# Mutating an antibody against a Hymenobacter phytase-like protein

The target is a phytase-like domain-containing protein from Hymenobacter.

Target sequence: MNGIEFHPDGYLLVAKTDDGSLFKVPLNAPATFTKIATSQNLVGIDGLSLQDVSTLYAVTNSQSKVYRLATTNAFADVAVTGTFETLPQFPTTLARRNDSETYVLYSNLDKLQAQTTPPVSAYTIIKLKFK

Starting antibody Fv, with heavy chain (HC) and light chain (LC) each numbered sequentially: VH: QVQLQQPGAELVKPGASVKLSCKASGYTPIVVNDHWVKQRPGRGLEWIGRIFQLKGFKKYNEKFKSKATLTVDKPSSTAYMQLSSLTSEDSAVYYCARQEYPFGGSSFYWGQGTTLTVSS VL: QAVVTQESALTTSPGETVTLTCRSSTGAVAEAYSSNWVQEKPDHLFTGLIGGTSNRTPGVPARFSGSLIGDKAALTITGAQTEDEAIYFCALIINFMDVFGGGTKLTVL

Structure prediction before any mutation:
């Protein structure tokens, strides 16, 4: 699952799971998209949740983490300002309830891909708390 | 396609607060910004702020951060701006402007404006 | 803080092509999605023309187009008409906020 978020300034924030890339895609000119610079390895990036104009939560499923990312230059780049560990869980997406409450979904996709016995059949929803 | 309805005039006393309304008629998309703009004669247009309805994100011009409060009532399709501690400097025409994204681009629709008079 | 600059006045004639520009004091208008144009006619009648630098609001005549020219946002009226006599404001998004220019008074004939 690739994360997509709509930014109030008229662009999309898009995650590419396989290489950990984030993109800024202007709605008026999608072909002019740019890669958002970061020093953090975001491989396994999946669900996104924009918290305000400058703060983005990003799920990294294979890393078992949710990153809090911040920008000061309209998502030309982002920096990590917090993490939430989900180990051993495989997080996939986020849902925002209100200004202060965001939840992460655990799909257990890693256990399904590893063909565990018994087969994976449950999902978990946990409230985020960054440190 | 959207039409924004604002009261034509408001008359208030110094020191009071006022809540200006902007009612959208017609279809309202999920992804919209509601902007507020102040106009005084000879002063051009001043952007006050906006509210991003999808997430409730607010952004204010620093000049207006302690003066204006933006809210939305989604069931009534009405945006509000409350102005507090009114002085004669707050006498102006106030516009709401709706930013929508039909066909992947940005489109702006303006209300007719509310003339606010703050008089002693 | 950021200042957005427009021509104070321009004069054109019916049928001519005229271009209005919009410049930021903080550098080039680098983000194509970040400029908007609005028309003001008498009695405070505002009509949004262009959003996201180039997107014409539905119902706006096709003679209005928006673009980037060099480091500035531009509004072009191709084949100006007498009813296009108005004040034209641009707004640029700078640091997540909109900043209006001072407006260009366009006189047609």
């Amino acid at each position: 699952m690739n994360g997509i978020e709509f930014h109030p300034d008229g662009y999309l924030l898009v995650a590419k799971t396989d290489d950990g890339s984030l993109f800024k895609v202007p709605l008026n000119a999608p072909a002019t998209f740019t890669k958002i610079a970061t020093s953090q390895n975001l491989v396994g990036i999946d669900g996104l949740s924009l918290q305000d104009v400058s703060t983005l939560y990003a799920v990294t499923n294979s890393q078992s983490k949710v990153y809090r990312l911040a920008t000061t230059n309209a998502f030309a780049d982002v920096a990590v300002t917090g993490t939430f560990e989900t180990l051993p869980q495989f997080p996939t997406t986020l849902a925002r309830r209100n200004d202060s409450e965001t939840y992460v979904l655990y799909s257990n996709l890693d256990k399904l891909q590893a063909q565990t016995t018994p087969p994976v059949s449950a999902y978990t929803i946990i409230k985020l708390k960054f440190k | 396609q959207v039409q924004l309805q604002q009261p034509g005039a408001e008359l208030v006393k110094p020191g009071a607060s006022v809540k200006l309304s902007c009612k959208a008629s017609g279809y309202t998309p999920i992804v919209v910004n509601d902007h507020w703009v102040k106009q005084r004669p000879g002063r051009g247009l001043e952007w006050i702020g906006r509210i991003f309805q999808l997430k409730g994100f607010k952004k204010y011009n620093e000049k207006f951060k302690s003066k204006a409060t933006l809210t939305v009532d989604k069931p009534s399709s009405t945006a509000y701006m409350q102005l507090s501690s009114l002085t004669s400097e707050d006498s102006a025409v106030y516009y709401c402007a709706r930013q929508e994204y039909p066909f992947g681009g940005s489109s702006f629709y303006w209300g007719q404006g509310t003339t606010l008079t703050v008089s002693s | 803080q950021a200042v957005v600059t427009q021509e104070s006045a321009l004069t054109t004639s019916p049928g001519e092509t005229v271009t209005l520009t919009c410049r930021s004091s903080t550098g080039a208008v680098a983000e194509a999605y970040s400029s908007n144009w609005v028309q003001e006619k008498p009695d405070h009648l505002f009509t949004g023309l262009i959003g996201g630098t180039s997107n014409r609001t539905p119902g706006v005549p096709a003679r209005f187009s928006g673009s980037l020219i060099g480091d500035k946002a531009a509004l072009t009226i191709t084949g100006a008409q007498t009813e296009d006599e108005a004040i034209y404001f641009c707004a640029l998004i700078i640091n997540f906020m909109d900043v209006f220019g001072g407006g260009t008074k366009l006189t047609v004939l």

Every structure and outcome here is a computed prediction, and none comes from a lab measurement.

## Trial 1: LC Y33I + LC N55Q

With LC Y33I + LC N55Q, predicted affinity is lower than for the starting design. In CDR-L1, Y33 lies against target Y11, K24 and P26 and hydrogen-bonds to K24, while N55 in CDR-L2 only grazes target N28. Neither replacement holds a contact, and LC E31 loses its salt bridge to target K24. Losing the tyrosine may be the larger cost, but the pair cannot be separated.

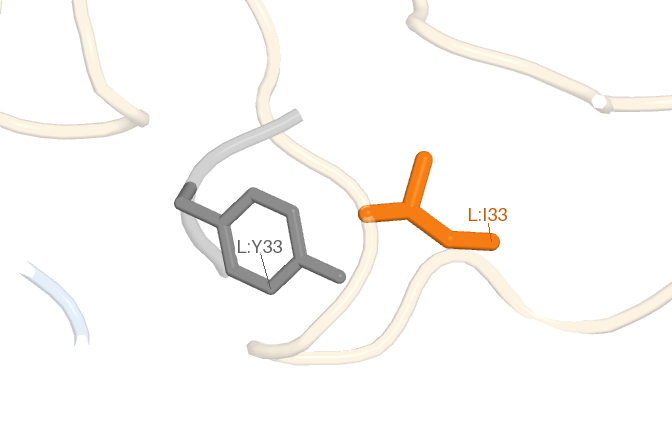
LC Y33I, with the old binder laid onto the new pose, the old side chain gray and the new orange; no target residue (otherwise blue) is close enough to draw. The close-ups each come from a single predicted structure, whose polar contacts are dashed; some don't hold up in repeat predictions, and the text doesn't count them.

## Trial 2: LC E31G + LC G52R

LC E31G + LC G52R is predicted to be tolerated, with no real gain. Glycine at 31 gives up the salt bridge to target K24. In CDR-L2, R52 trades glycine's backbone hydrogen bond to target N28 for bonds to the target's D9 and G10 backbone, and rests against G10 and N28. CDR-H1 gains packing, while HC Y101 and LC Y33 lose some. These changes may cancel, and the start remains the running best.

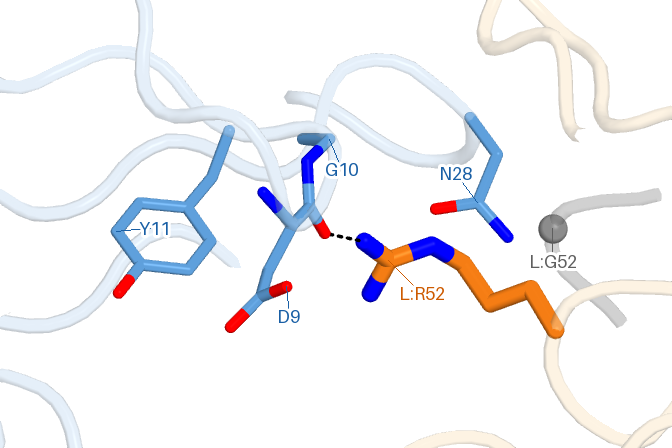
LC G52R beside target D9, G10, Y11 and N28.

## Trial 3: LC A32Q + LC F96N

The calculation strongly disfavors LC A32Q + LC F96N. Originally, the backbone of A32 in CDR-L1 hydrogen-bonds to target N28, and F96 in CDR-L3 nestles against target H7, V53, S54 and A74. The variant has no reliable placement on the target. A small polar asparagine seems a poor substitute for that ring, though the longer glutamine could also contribute.

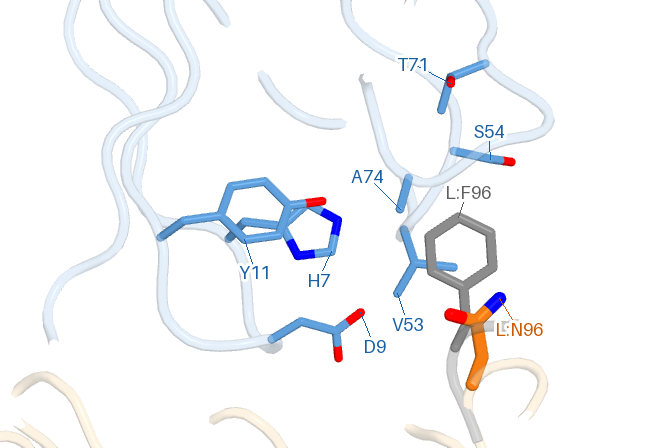
LC F96N with target H7, V53, S54 and A74.

## Trial 4: HC Y101I + LC F96I

Predicted affinity falls sharply with HC Y101I + LC F96I. Y101 in CDR-H3 covers target F6, G10 and L27 and hydrogen-bonds to the backbone of target P8. With both this ring and LC F96 replaced, the model cannot settle on a complex. Isoleucine is hydrophobic but branched, so shape may matter at one or both sites.

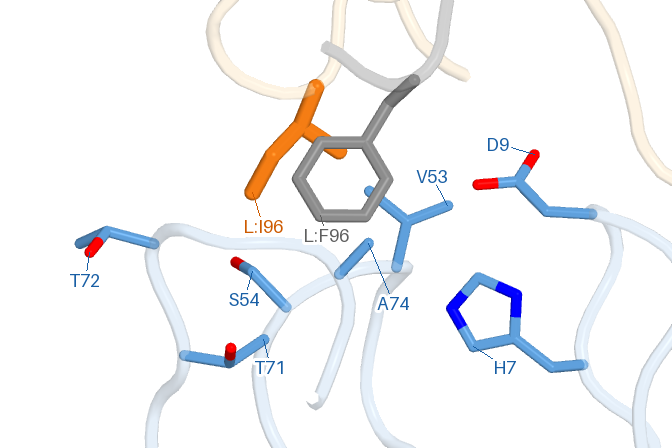
LC F96I near target H7, V53, S54 and A74.

## Trial 5: HC Y101D

HC Y101D is predicted to be very damaging. The tyrosine's contacts with target F6, G10 and L27 give way to an uncertain binding mode. Aspartate removes the ring and would put a negative charge on a largely nonpolar patch, close to target D9. Either could explain the result.

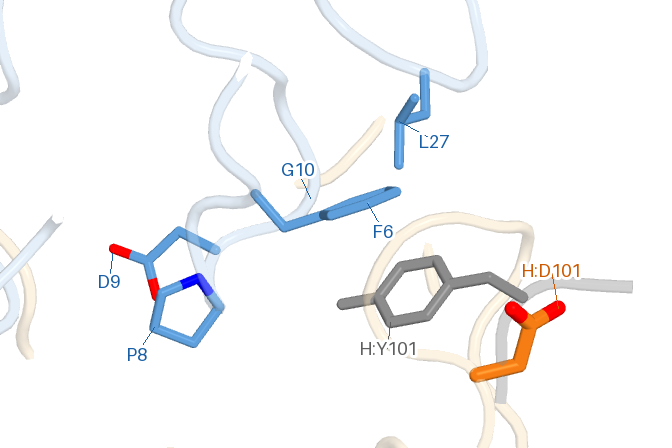
HC Y101D with target F6, P8, D9, G10 and L27.

## Trial 6: LC F96I

On its own, LC F96I has a strongly negative predicted effect. No convincing complex remains, so this mutation would suffice to explain trial 4. The site formed by target H7, V53, S54 and A74 appears to need phenylalanine's reach or flat face as well as its hydrophobicity.

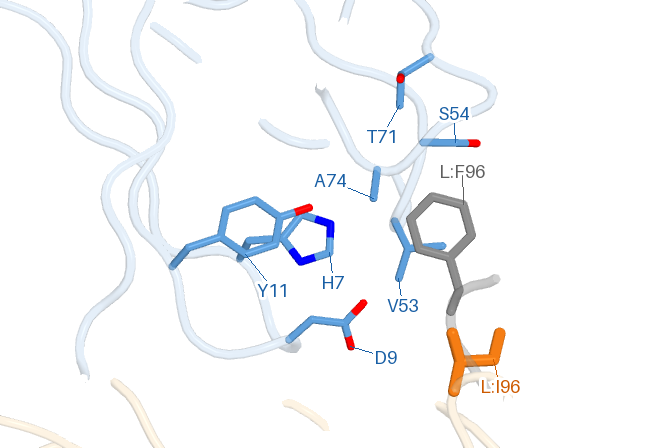
LC F96I among target H7, V53, S54 and A74.

## Trial 7: HC F52Y + LC Y33D

Predicted affinity is about level after HC F52Y + LC Y33D, so neither is carried forward. In CDR-H2, tyrosine preserves phenylalanine's packing against target F6 and P8. LC D33 makes no lasting contact, and LC E31 swaps its salt bridge with target K24 for a hydrogen bond to N28 and contact with A29. LC Y33 is therefore replaceable in this setting, which cautions against blaming it alone for trial 1.

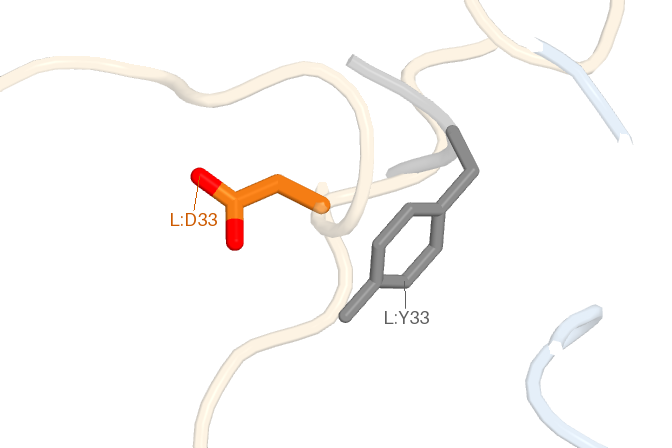
LC Y33D, with the old binder laid onto the new pose and no target residue near enough to draw.

## Trial 8: HC F52I

HC F52I is heavily disfavored by the calculation. Where phenylalanine meets target F6 and P8, isoleucine leaves the antibody without a dependable docking position. Aromatic rings pack well against both proline and other rings, which may be why tyrosine keeps these contacts.

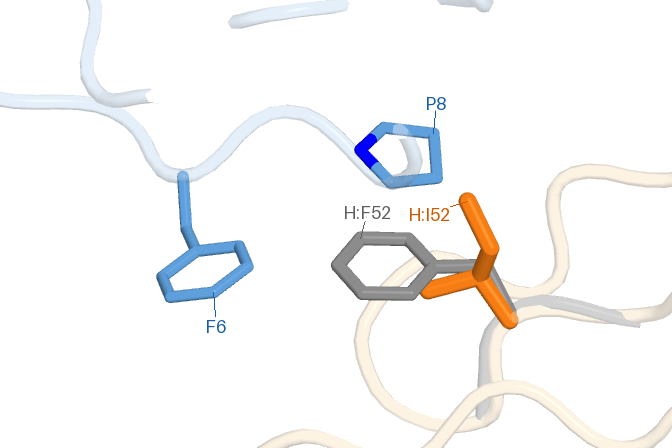
HC F52I laid onto the earlier design's pose, with target F6 and P8.

## Trial 9: LC F96W

LC F96W brings a steep fall in predicted affinity. Tryptophan is aromatic, yet the model no longer places the antibody with confidence. Its larger ring system may not fit between target H7, V53, S54 and A74. Together with F96I, this suggests a site selective for size and shape.

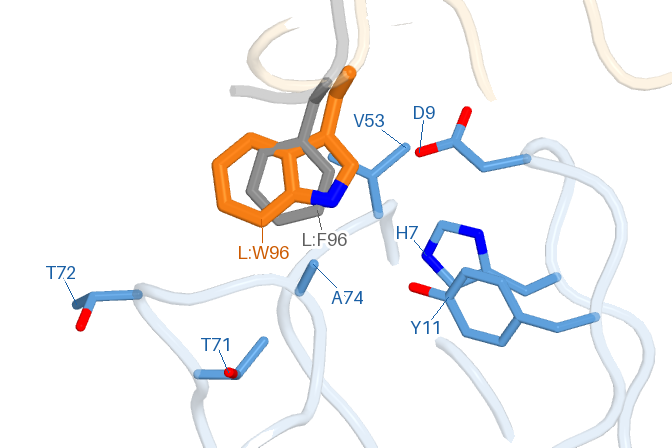
LC F96W beside target H7, V53, T71 and A74.

## Trial 10: HC Y101V + LC Y33R

For HC Y101V + LC Y33R, the predicted effect is severely negative, and no trustworthy complex emerges. Valine is probably too short to span target F6, G10 and L27 as the tyrosine does. Arginine at LC 33 could also be repelled by target K24, so the cause stays open.

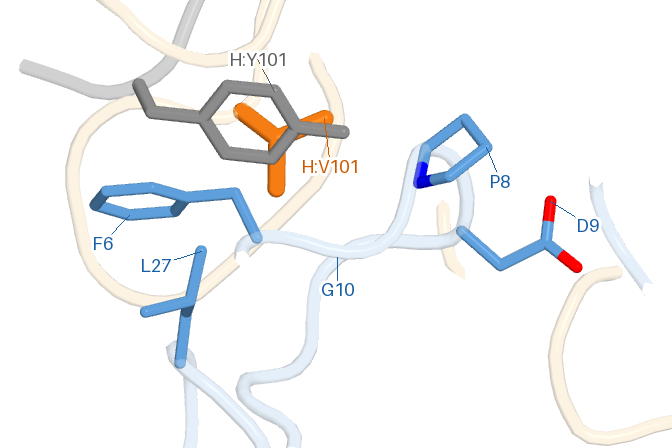
HC Y101V facing target F6, P8, G10 and L27.

## Trial 11: HC F52L + HC G104S

Predicted affinity is far lower with HC F52L + HC G104S, and the binding mode becomes uncertain. Leucine removes the ring that meets target F6 and P8, echoing F52I. However, G104 in CDR-H3 brushes target L27 and N28, and serine might crowd them or restrict the loop.

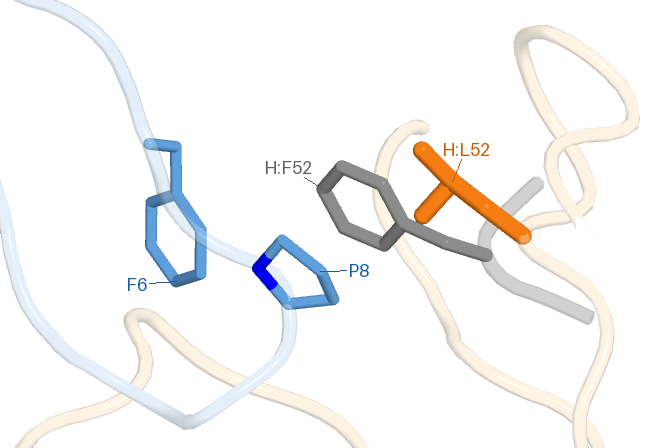
HC F52L laid onto the earlier design's pose, next to target F6 and P8.

## Trial 12: HC Y101F

HC Y101F is favored by the calculation and becomes the running best. Phenylalanine keeps the packing against target F6, G10 and L27 while giving up the hydrogen bond to the P8 backbone. The ring seems to be what counts. A buried hydroxyl must shed its water, and this one may not repay the cost.

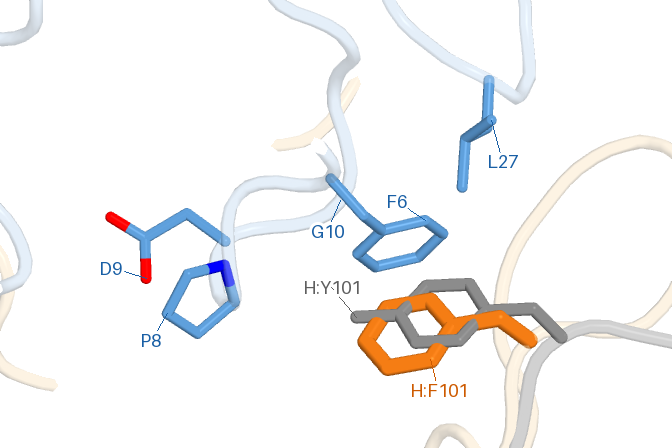
HC Y101F against target F6, P8, G10 and L27.

## Trial 13: HC F103L + LC A32S

Predicted affinity rises when HC F103L + LC A32S is added to HC Y101F, making a new running best. LC S32 retains the backbone hydrogen bond to target N28 and adds a side-chain bond to the same residue. HC 103, in CDR-H3, has no persistent target contact before or after. The serine offers the visible explanation, but neither mutation is tested alone.

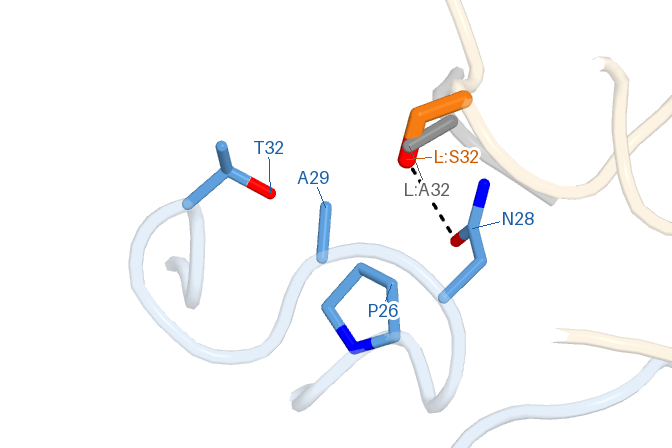
LC A32S with target P26, N28, A29 and T32.

## Trial 14: HC G104Y + LC S34I

Against the running best, HC G104Y + LC S34I is predicted to be damaging. HC Y104 reaches target P30, and HC G105 gains a backbone hydrogen bond to target L27. LC 34 stays out of contact, but its CDR-L1 neighbors shift: E31 exchanges its salt bridge with target K24 for contact with A29, and S32 bonds to K24 instead of N28. The new contacts apparently do not make up for those lost.

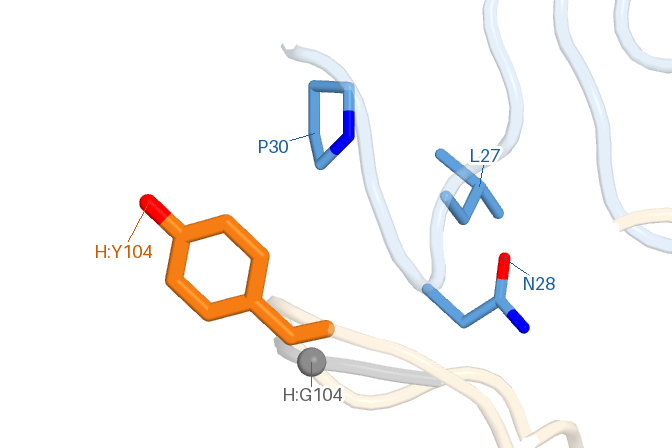
HC G104Y near target L27, N28 and P30.

## Trial 15: LC Y33N + LC F96S

LC Y33N + LC F96S lowers predicted affinity greatly, and the running best stands. N33 loses the tyrosine's contacts with target D9, Y11, K24 and P26. S96 hydrogen-bonds to target D9 but abandons H7, V53, S54 and A74. LC E31 also leaves target K24 for N28 and A29, while LC S32 releases N28. Given the single mutations at LC 96, losing that ring is a likely major cause.

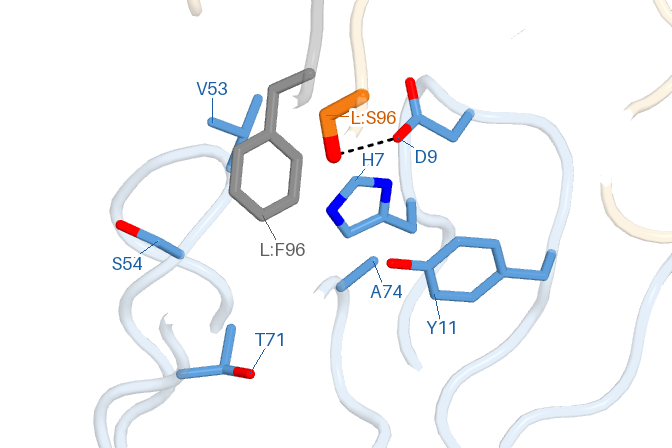
LC F96S with target H7, D9, V53, S54 and A74.

## What this target wants from a binder

The best design carries HC Y101F + HC F103L + LC A32S. It has a confidently modelled interface and much higher predicted affinity than the start.

Final sequence: VH: QVQLQQPGAELVKPGASVKLSCKASGYTPIVVNDHWVKQRPGRGLEWIGRIFQLKGFKKYNEKFKSKATLTVDKPSSTAYMQLSSLTSEDSAVYYCARQEFPLGGSSFYWGQGTTLTVSS VL: QAVVTQESALTTSPGETVTLTCRSSTGAVAESYSSNWVQEKPDHLFTGLIGGTSNRTPGVPARFSGSLIGDKAALTITGAQTEDEAIYFCALIINFMDVFGGGTKLTVL

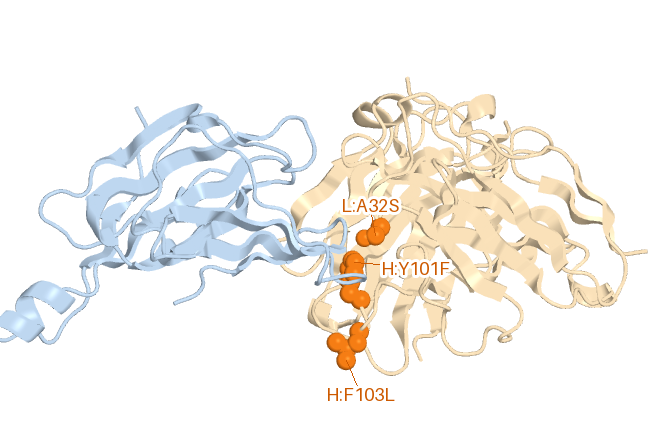
The whole final complex, with the target pale blue, the binder pale orange and side chains that differ from the start as orange spheres.

The predictions favor aromatic rings around the target's F6 to G10 stretch. HC 101 prefers phenylalanine to tyrosine against target F6, G10 and L27. HC 52 keeps its packing on target F6 and P8 with either ring. LC 96 appears to need phenylalanine specifically, against target H7, V53, S54 and A74.

Around these, the favored design pairs HC R50 with target D9 and HC K55 with target E5, and lays HC F57 against target P8, L50 to D52 and R96, though no trial tests these positions. A small polar serine at LC 32 seems to suit target N28. LC E31 and LC Y33 engage target K24, but each can be replaced without predicted loss alongside certain other mutations.

The calculations argue against aliphatic or small polar replacements for the key rings, tryptophan at LC 96, and aspartate at HC 101. They also caution against the combined bulk of HC G104Y + LC S34I.